Researcher: How does a small helical binder cover greasy side chains that lie beside acidic ones and exposed backbone groups? That is the problem at this site on the hydrogenase assembly chaperone HypC/HupF.

The target sequence is: MCLAIPGKIIQINVEKSSALVDFDGIQQNVIIALILNPEVGKYVIVHAGYAIEQINENDALEAIEQWKAIAEDQNLNLFDIM

The starting minibinder, 68 residues long, is: HNASPALLRRFRRLIEMDTPFLARFERNLRELVEESGDPDESAEAVAVYESFRATLIRLINLYDYLNQ

Here is the predicted structure of the unmutated complex.
Amino acid sequence: MCLAIPGKIIQINVEKSSALVDFDGIQQNVIIALILNPEVGKYVIVHAGYAIEQINENDALEAIEQWKAIAEDQNLNLFDIM
Amino acid sequence: HNASPALLRRFRRLIEMDTPFLARFERNLRELVEESGDPDESAEAVAVYESFRATLIRLINLYDYLNQ
């Protein structure tokens, strides 16, 4: 069960309105059609395969830290709880 | 059920972070629906919003349950 995990945009495919997003070393394709100005290096929160909001780096890193700590507490990797 | 205090604090923090995101998503979605010429795209965006909202409500309910 996972609400919204931040990830860093590492590559954008404009033709498909999608991006390759890095989630702590695990890369997933994500639909970015809801994001106005997507840019490589920016953070987005992702739900159900969609980037739903751009967030600043500080908020992204804090959310990632919380999710990583929860995964560690439950003896799971971050991707298993996505 | 006895969740650790540290786990409860982390869930609370995630709820606090995600609640403003939900509010902004709703606002952006309303604009998208008004301006979109593609009803299938609008319906898909609404479905993603509803999924996010439902999941946030489930997390809030879980937090309240564990905090009893």

Modeller: All structures and binding effects here come from computation, with none measured in a laboratory. Each mutant is built on the best design so far, the template, and compared with it.

Researcher: What does F52I do in the binder's second helix?

Modeller: It is predicted to diminish binding. Binder Phe52 lies against target Leu3, Ala4, His47 and Ile52, with a backbone hydrogen bond to His47. The mutant cannot be placed reliably, but a smaller, branched side chain probably fills that space less well.

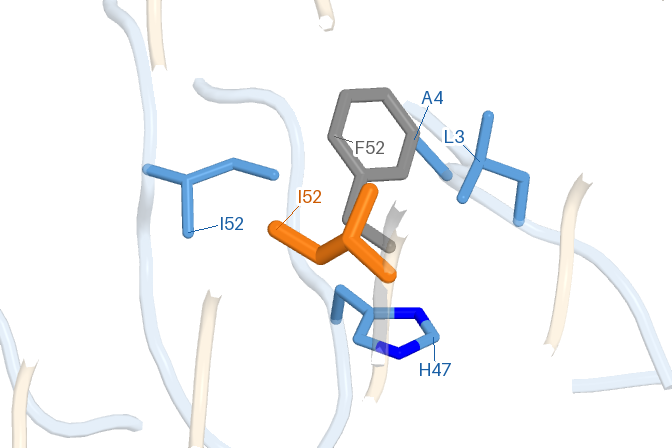
F52I is shown with the old side chain gray, the new one orange, and target Leu3, Ala4, His47 and Ile52 blue. Only one of the repeated predictions is pictured each time, with dashes for its possible hydrogen bonds; some don't hold up in repeat predictions, and the text doesn't count them.

Researcher: And N28D, in the first helix?

Modeller: This mutant is a poorer predicted binder. Binder Asn28 has no stable contact, and the aspartate's position is uncertain. Its negative charge may be unwelcome near target Glu53.

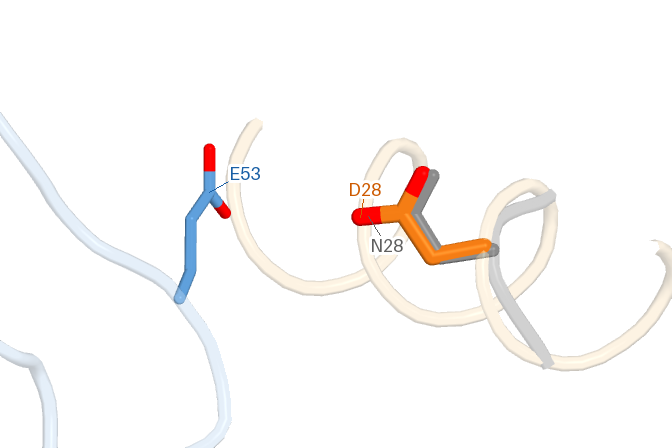
N28D is shown with target Glu53.

Researcher: What about R24D+L62R, one in each helix?

Modeller: Together they diminish predicted binding and leave no dependable bound structure. Binder Arg24 forms a salt bridge with target Glu53, while binder Leu62 only grazes target Met1. Reversing the bridge's charge is a plausible cause, though neither substitution is tested alone.

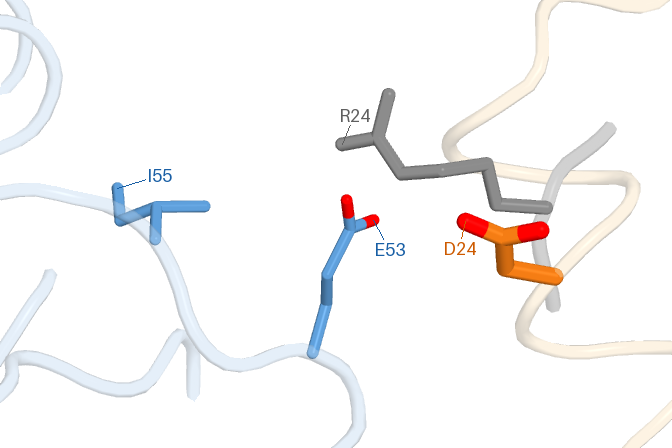
R24D appears with target Glu53 and Ile55.

Researcher: How does R10F fare in the first helix?

Modeller: It gives a poorer predicted binder. Binder Arg10 hydrogen bonds to target Gln66 and lies along Ala69 and Ile70 of the same target helix. Phenylalanine's placement is unresolved, but its ring cannot supply that bond.

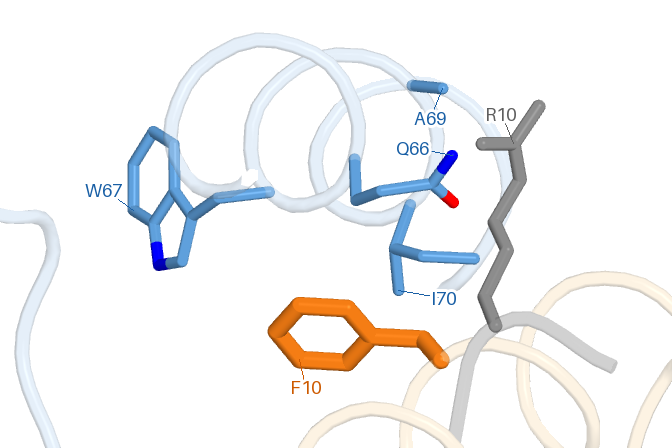
R10F is drawn with target Gln66, Trp67, Ala69 and Ile70.

Researcher: And L7F+F52L?

Modeller: The pair is expected to diminish binding. Binder Leu7, in the first helix, touches target Ile70, and binder Phe52 occupies the patch around target His47. Losing that ring may matter again, but the mutant has no trustworthy geometry and either substitution could contribute.

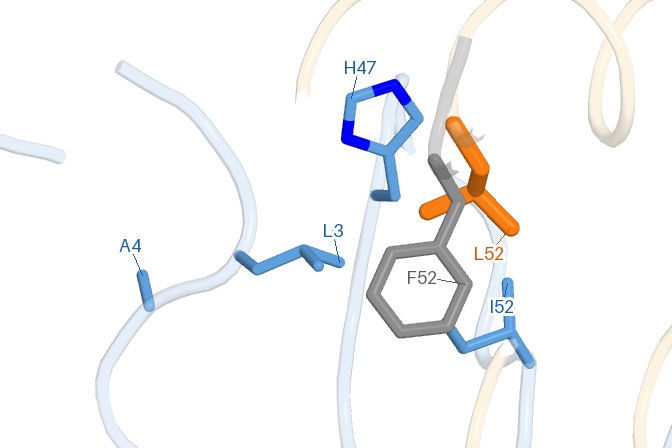
F52L is shown among target Leu3, Ala4, His47 and Ile52.

Researcher: What happens with R13K, in the first helix?

Modeller: Predicted binding is about the same, so the template keeps Arg13. Lysine preserves the salt bridge to target Glu62 while losing contact with target Gln66, suggesting that either positive side chain serves.

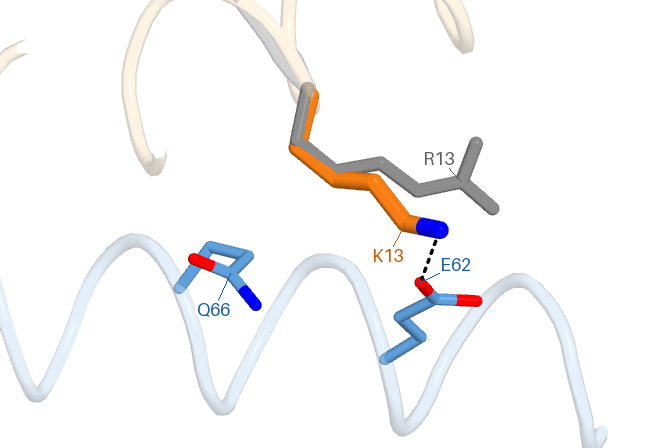
R13K appears with target Glu62 and Gln66.

Researcher: And V48K, in the second helix?

Modeller: That is a poorer predicted binder. Binder Val48 rests on Tyr50 in a target strand. The lysine's contacts are unknown, but a long, charged side chain may suit that spot less than a compact, nonpolar one.

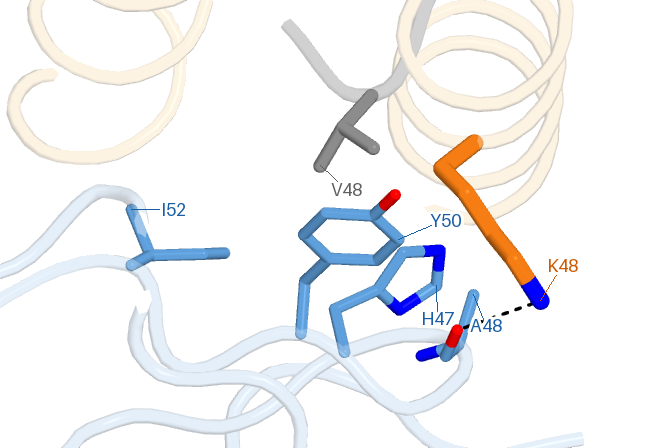
V48K is drawn with target His47, Ala48, Tyr50 and Ile52.

Researcher: What does N28R do?

Modeller: It is predicted to boost binding and joins the template. Where asparagine has no lasting partner, arginine brushes the target loop at Leu34, Ile35 and Leu36. Such light contacts explain little, though its reach and positive charge near target Glu53 may help.

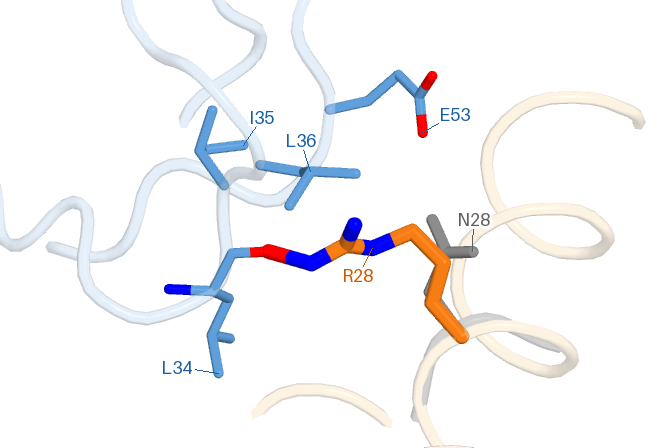
N28R is shown with target Leu34, Ile35, Leu36 and Glu53.

Researcher: How about F25L, a helical turn away?

Modeller: Predicted binding hardly changes, and the template retains Phe25. The ring touches target Leu34 and Ile52, whereas leucine keeps only Ile52. Binder Phe21 gains contact with target Glu53, perhaps offsetting the loss.

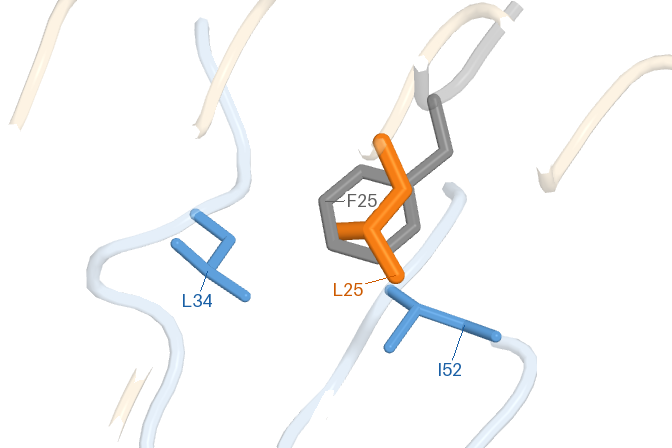
F25L appears with target Leu34 and Ile52.

Researcher: And R28V?

Modeller: This is a far poorer predicted binder, with no reliable docking arrangement. Valine lacks the charge of binder Arg28 and is probably too short to reach the target loop that arginine skims.

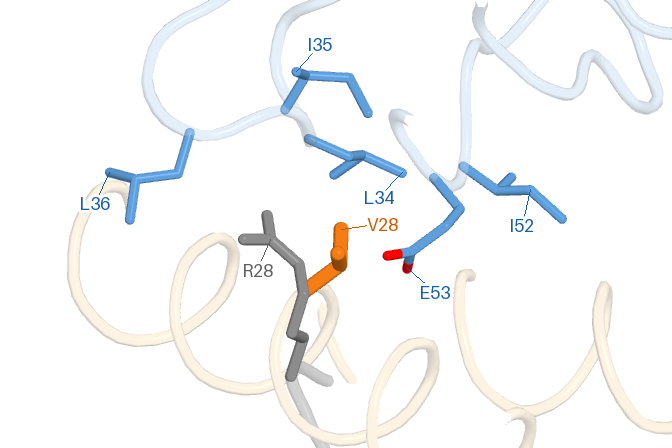
R28V, laid onto the earlier design's pose, is shown with target Leu34, Ile35, Leu36, Ile52 and Glu53.

Researcher: What comes of E41L, in the second helix?

Modeller: It makes a better predicted binder and is carried forward. Binder Glu41 has no consistent partner, whereas leucine meets target Leu34. Covering that hydrophobic loop residue seems to outweigh the contacts that binder Asp18 and Leu56 lose with target Leu3.

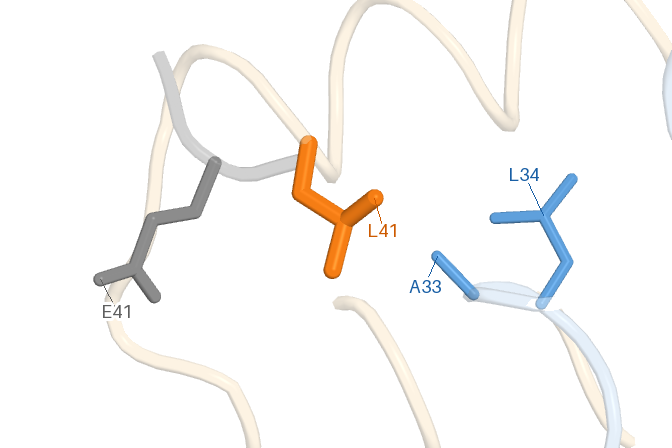
E41L is drawn with target Ala33 and Leu34.

Researcher: And R10T?

Modeller: It diminishes predicted binding. Threonine still touches target Ile70, but loses arginine's hydrogen bond to target Gln66 and its contact with Ala69. Binder Leu7 and Phe11 also leave target Ile70. Binder Leu14 trades target Gln66 for Leu3 and Ile70, and binder Met17 picks up Gln66, apparently without making up the loss.

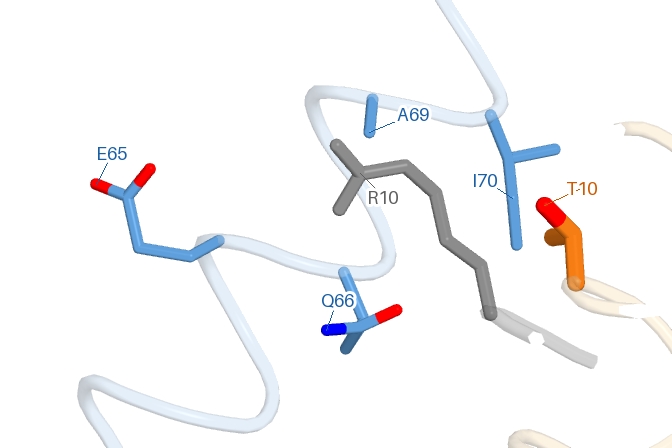
R10T appears with target Glu65, Gln66, Ala69 and Ile70.

Researcher: How does R28L compare?

Modeller: It is predicted to diminish binding sharply. In the current template, binder Arg28 hydrogen bonds to the backbone of target Leu34 and Ile52 and forms a salt bridge with target Glu53. Leucine, whose placement is uncertain, can do neither with its side chain. Alongside the valine result, this suggests that hydrophobic bulk cannot replace those polar interactions.

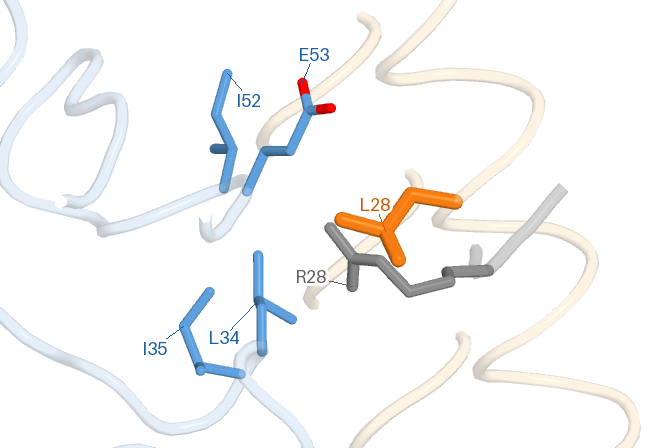
R28L is shown with target Leu34, Ile35, Ile52 and Glu53.

Researcher: What about F11I+T55A, one in each helix?

Modeller: The mutant is a better predicted binder, so both substitutions enter the template. Binder Phe11 leans on target Ile70, which isoleucine only just reaches. Binder Thr55 sits against target Leu3 and His47, while alanine merely skirts these and target Met1 and Cys2. Lighter contacts do not explain the gain, and neither substitution can be credited alone.

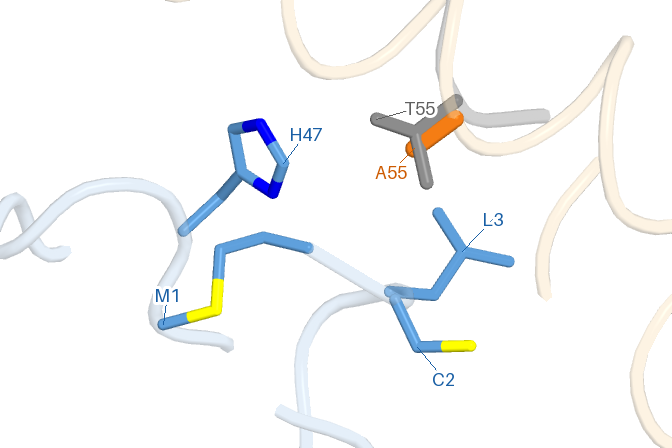
T55A is drawn with target Met1, Cys2, Leu3 and His47.

Researcher: And R24K?

Modeller: Predicted binding holds roughly level, and Arg24 stays in the template. Lysine lies against target Glu53 without arginine's salt bridge, so a positive charge nearby may be enough.

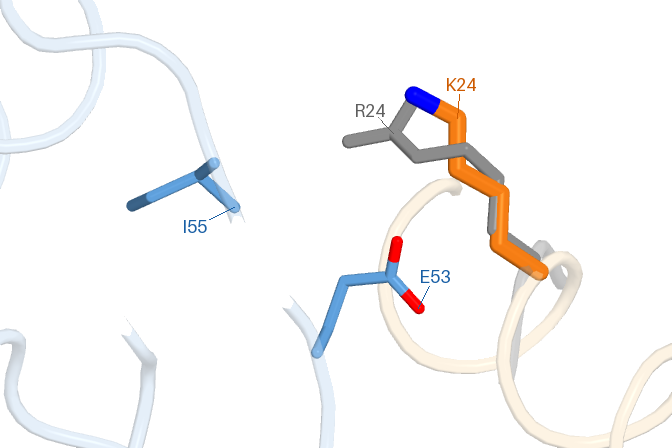
R24K appears with target Glu53 and Ile55.

Researcher: What does R24V+F52L do?

Modeller: It yields a much poorer predicted binder whose bound arrangement is unclear. The binder gives up both the charge that pairs with target Glu53 and the ring against target Ala4, His47 and Ile52. Their shares of the damage cannot be separated.

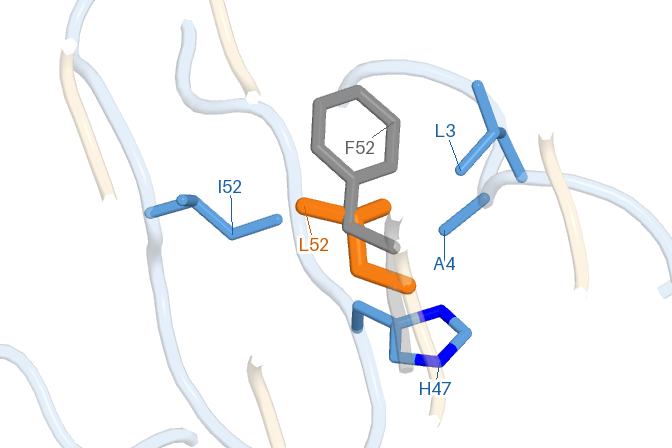
F52L is drawn with target Leu3, Ala4, His47 and Ile52.

Researcher: And R58F, in the second helix?

Modeller: There is little predicted difference, so the template keeps Arg58. Its hydrogen bond to the backbone of target Met1 gives way to ring packing against the same residue, apparently an even exchange.

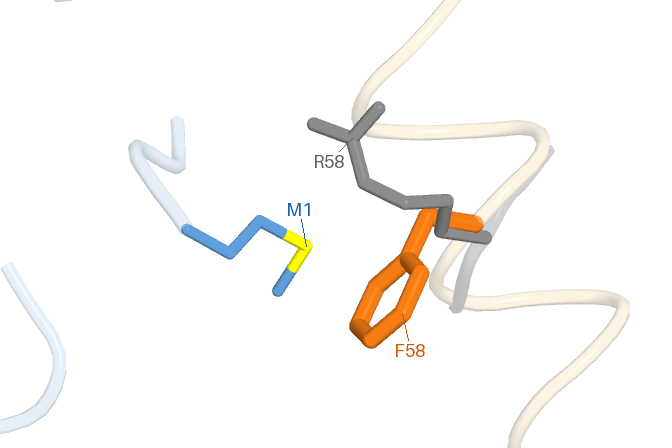
R58F is shown with target Met1.

Researcher: How does L32I fare in the first helix?

Modeller: It boosts predicted binding and is kept. Both side chains contact target Leu34. Isoleucine's branching might fit better, but the contacts do not reveal the reason.

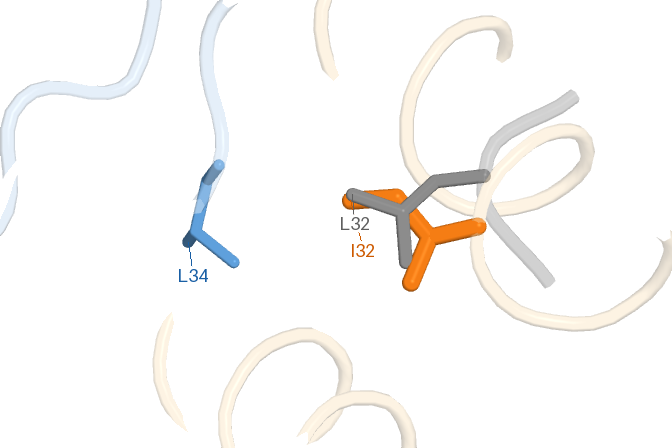
L32I appears with target Leu34.

Researcher: And F21T, in the same helix?

Modeller: This is a better predicted binder and becomes the template. Binder Phe21 presses against target Ile45 and Ile55, whereas threonine only grazes target Ile45, Ile52 and Glu53. Binder Arg10, Arg13 and Met17 also lose packing with target Gln66, Glu62 and Asp59, respectively. Relief of crowding is conceivable, but the contacts leave the gain unexplained.

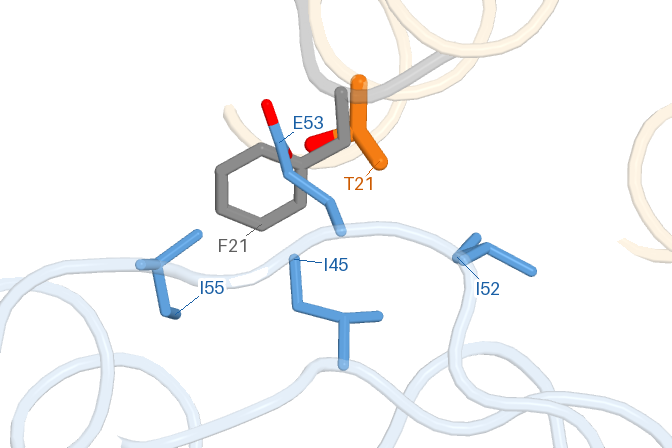
F21T is drawn with target Ile45, Ile52, Glu53 and Ile55.

Researcher: Which design is best overall?

Modeller: The one carrying F11I+F21T+N28R+L32I+E41L+T55A, a far better predicted binder than the start, with a confidently modelled interface.

Its sequence is: HNASPALLRRIRRLIEMDTPTLARFERRLREIVEESGDPDLSAEAVAVYESFRAALIRLINLYDYLNQ

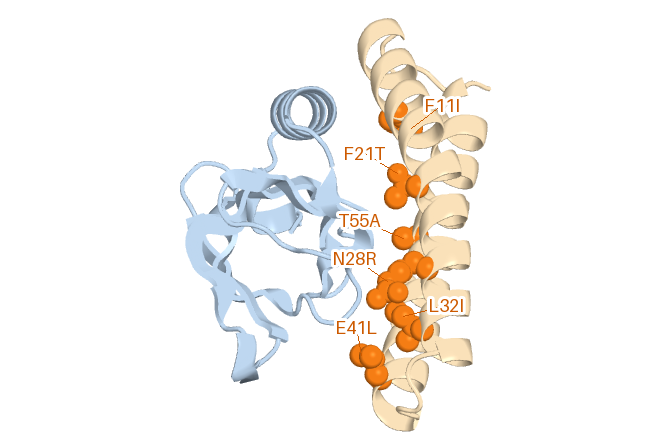
The whole final complex shows the target pale blue and the binder pale orange, with side chains that differ from the start as orange spheres.

Researcher: So what does this target want from a binder?

Modeller: The predictions favor positive side chains facing its acidic and polar groups. Binder Arg28, bonded to the backbone of target Leu34, is the clearest case. They also favor arginine at binder position 10 for target Gln66, and arginine or lysine at binder positions 13 and 24 for target Glu62 and Glu53.

For hydrophobic packing, they favor surrounding target Leu34 with binder Phe25, Ile32, Leu41, Ala45 and Val48, with leucine tolerated at 25. Binder Val48 also covers target Tyr50, and binder Phe52 fits against target Ala4, His47 and Ile52. Binder Leu14 and Met17 line the target helix, while binder Glu44 and Ser51 hydrogen bond to target Tyr50 and His47, although no mutant tests those positions.

On the binder, the predictions argue against aspartate, valine or leucine at 28, phenylalanine or threonine at 10, lysine at 48, and losing the ring at 52. Removing the positive charge at 24 looks risky too, though it appears only in paired substitutions. Nor do they always favor more bulk, since threonine is preferred to phenylalanine at 21.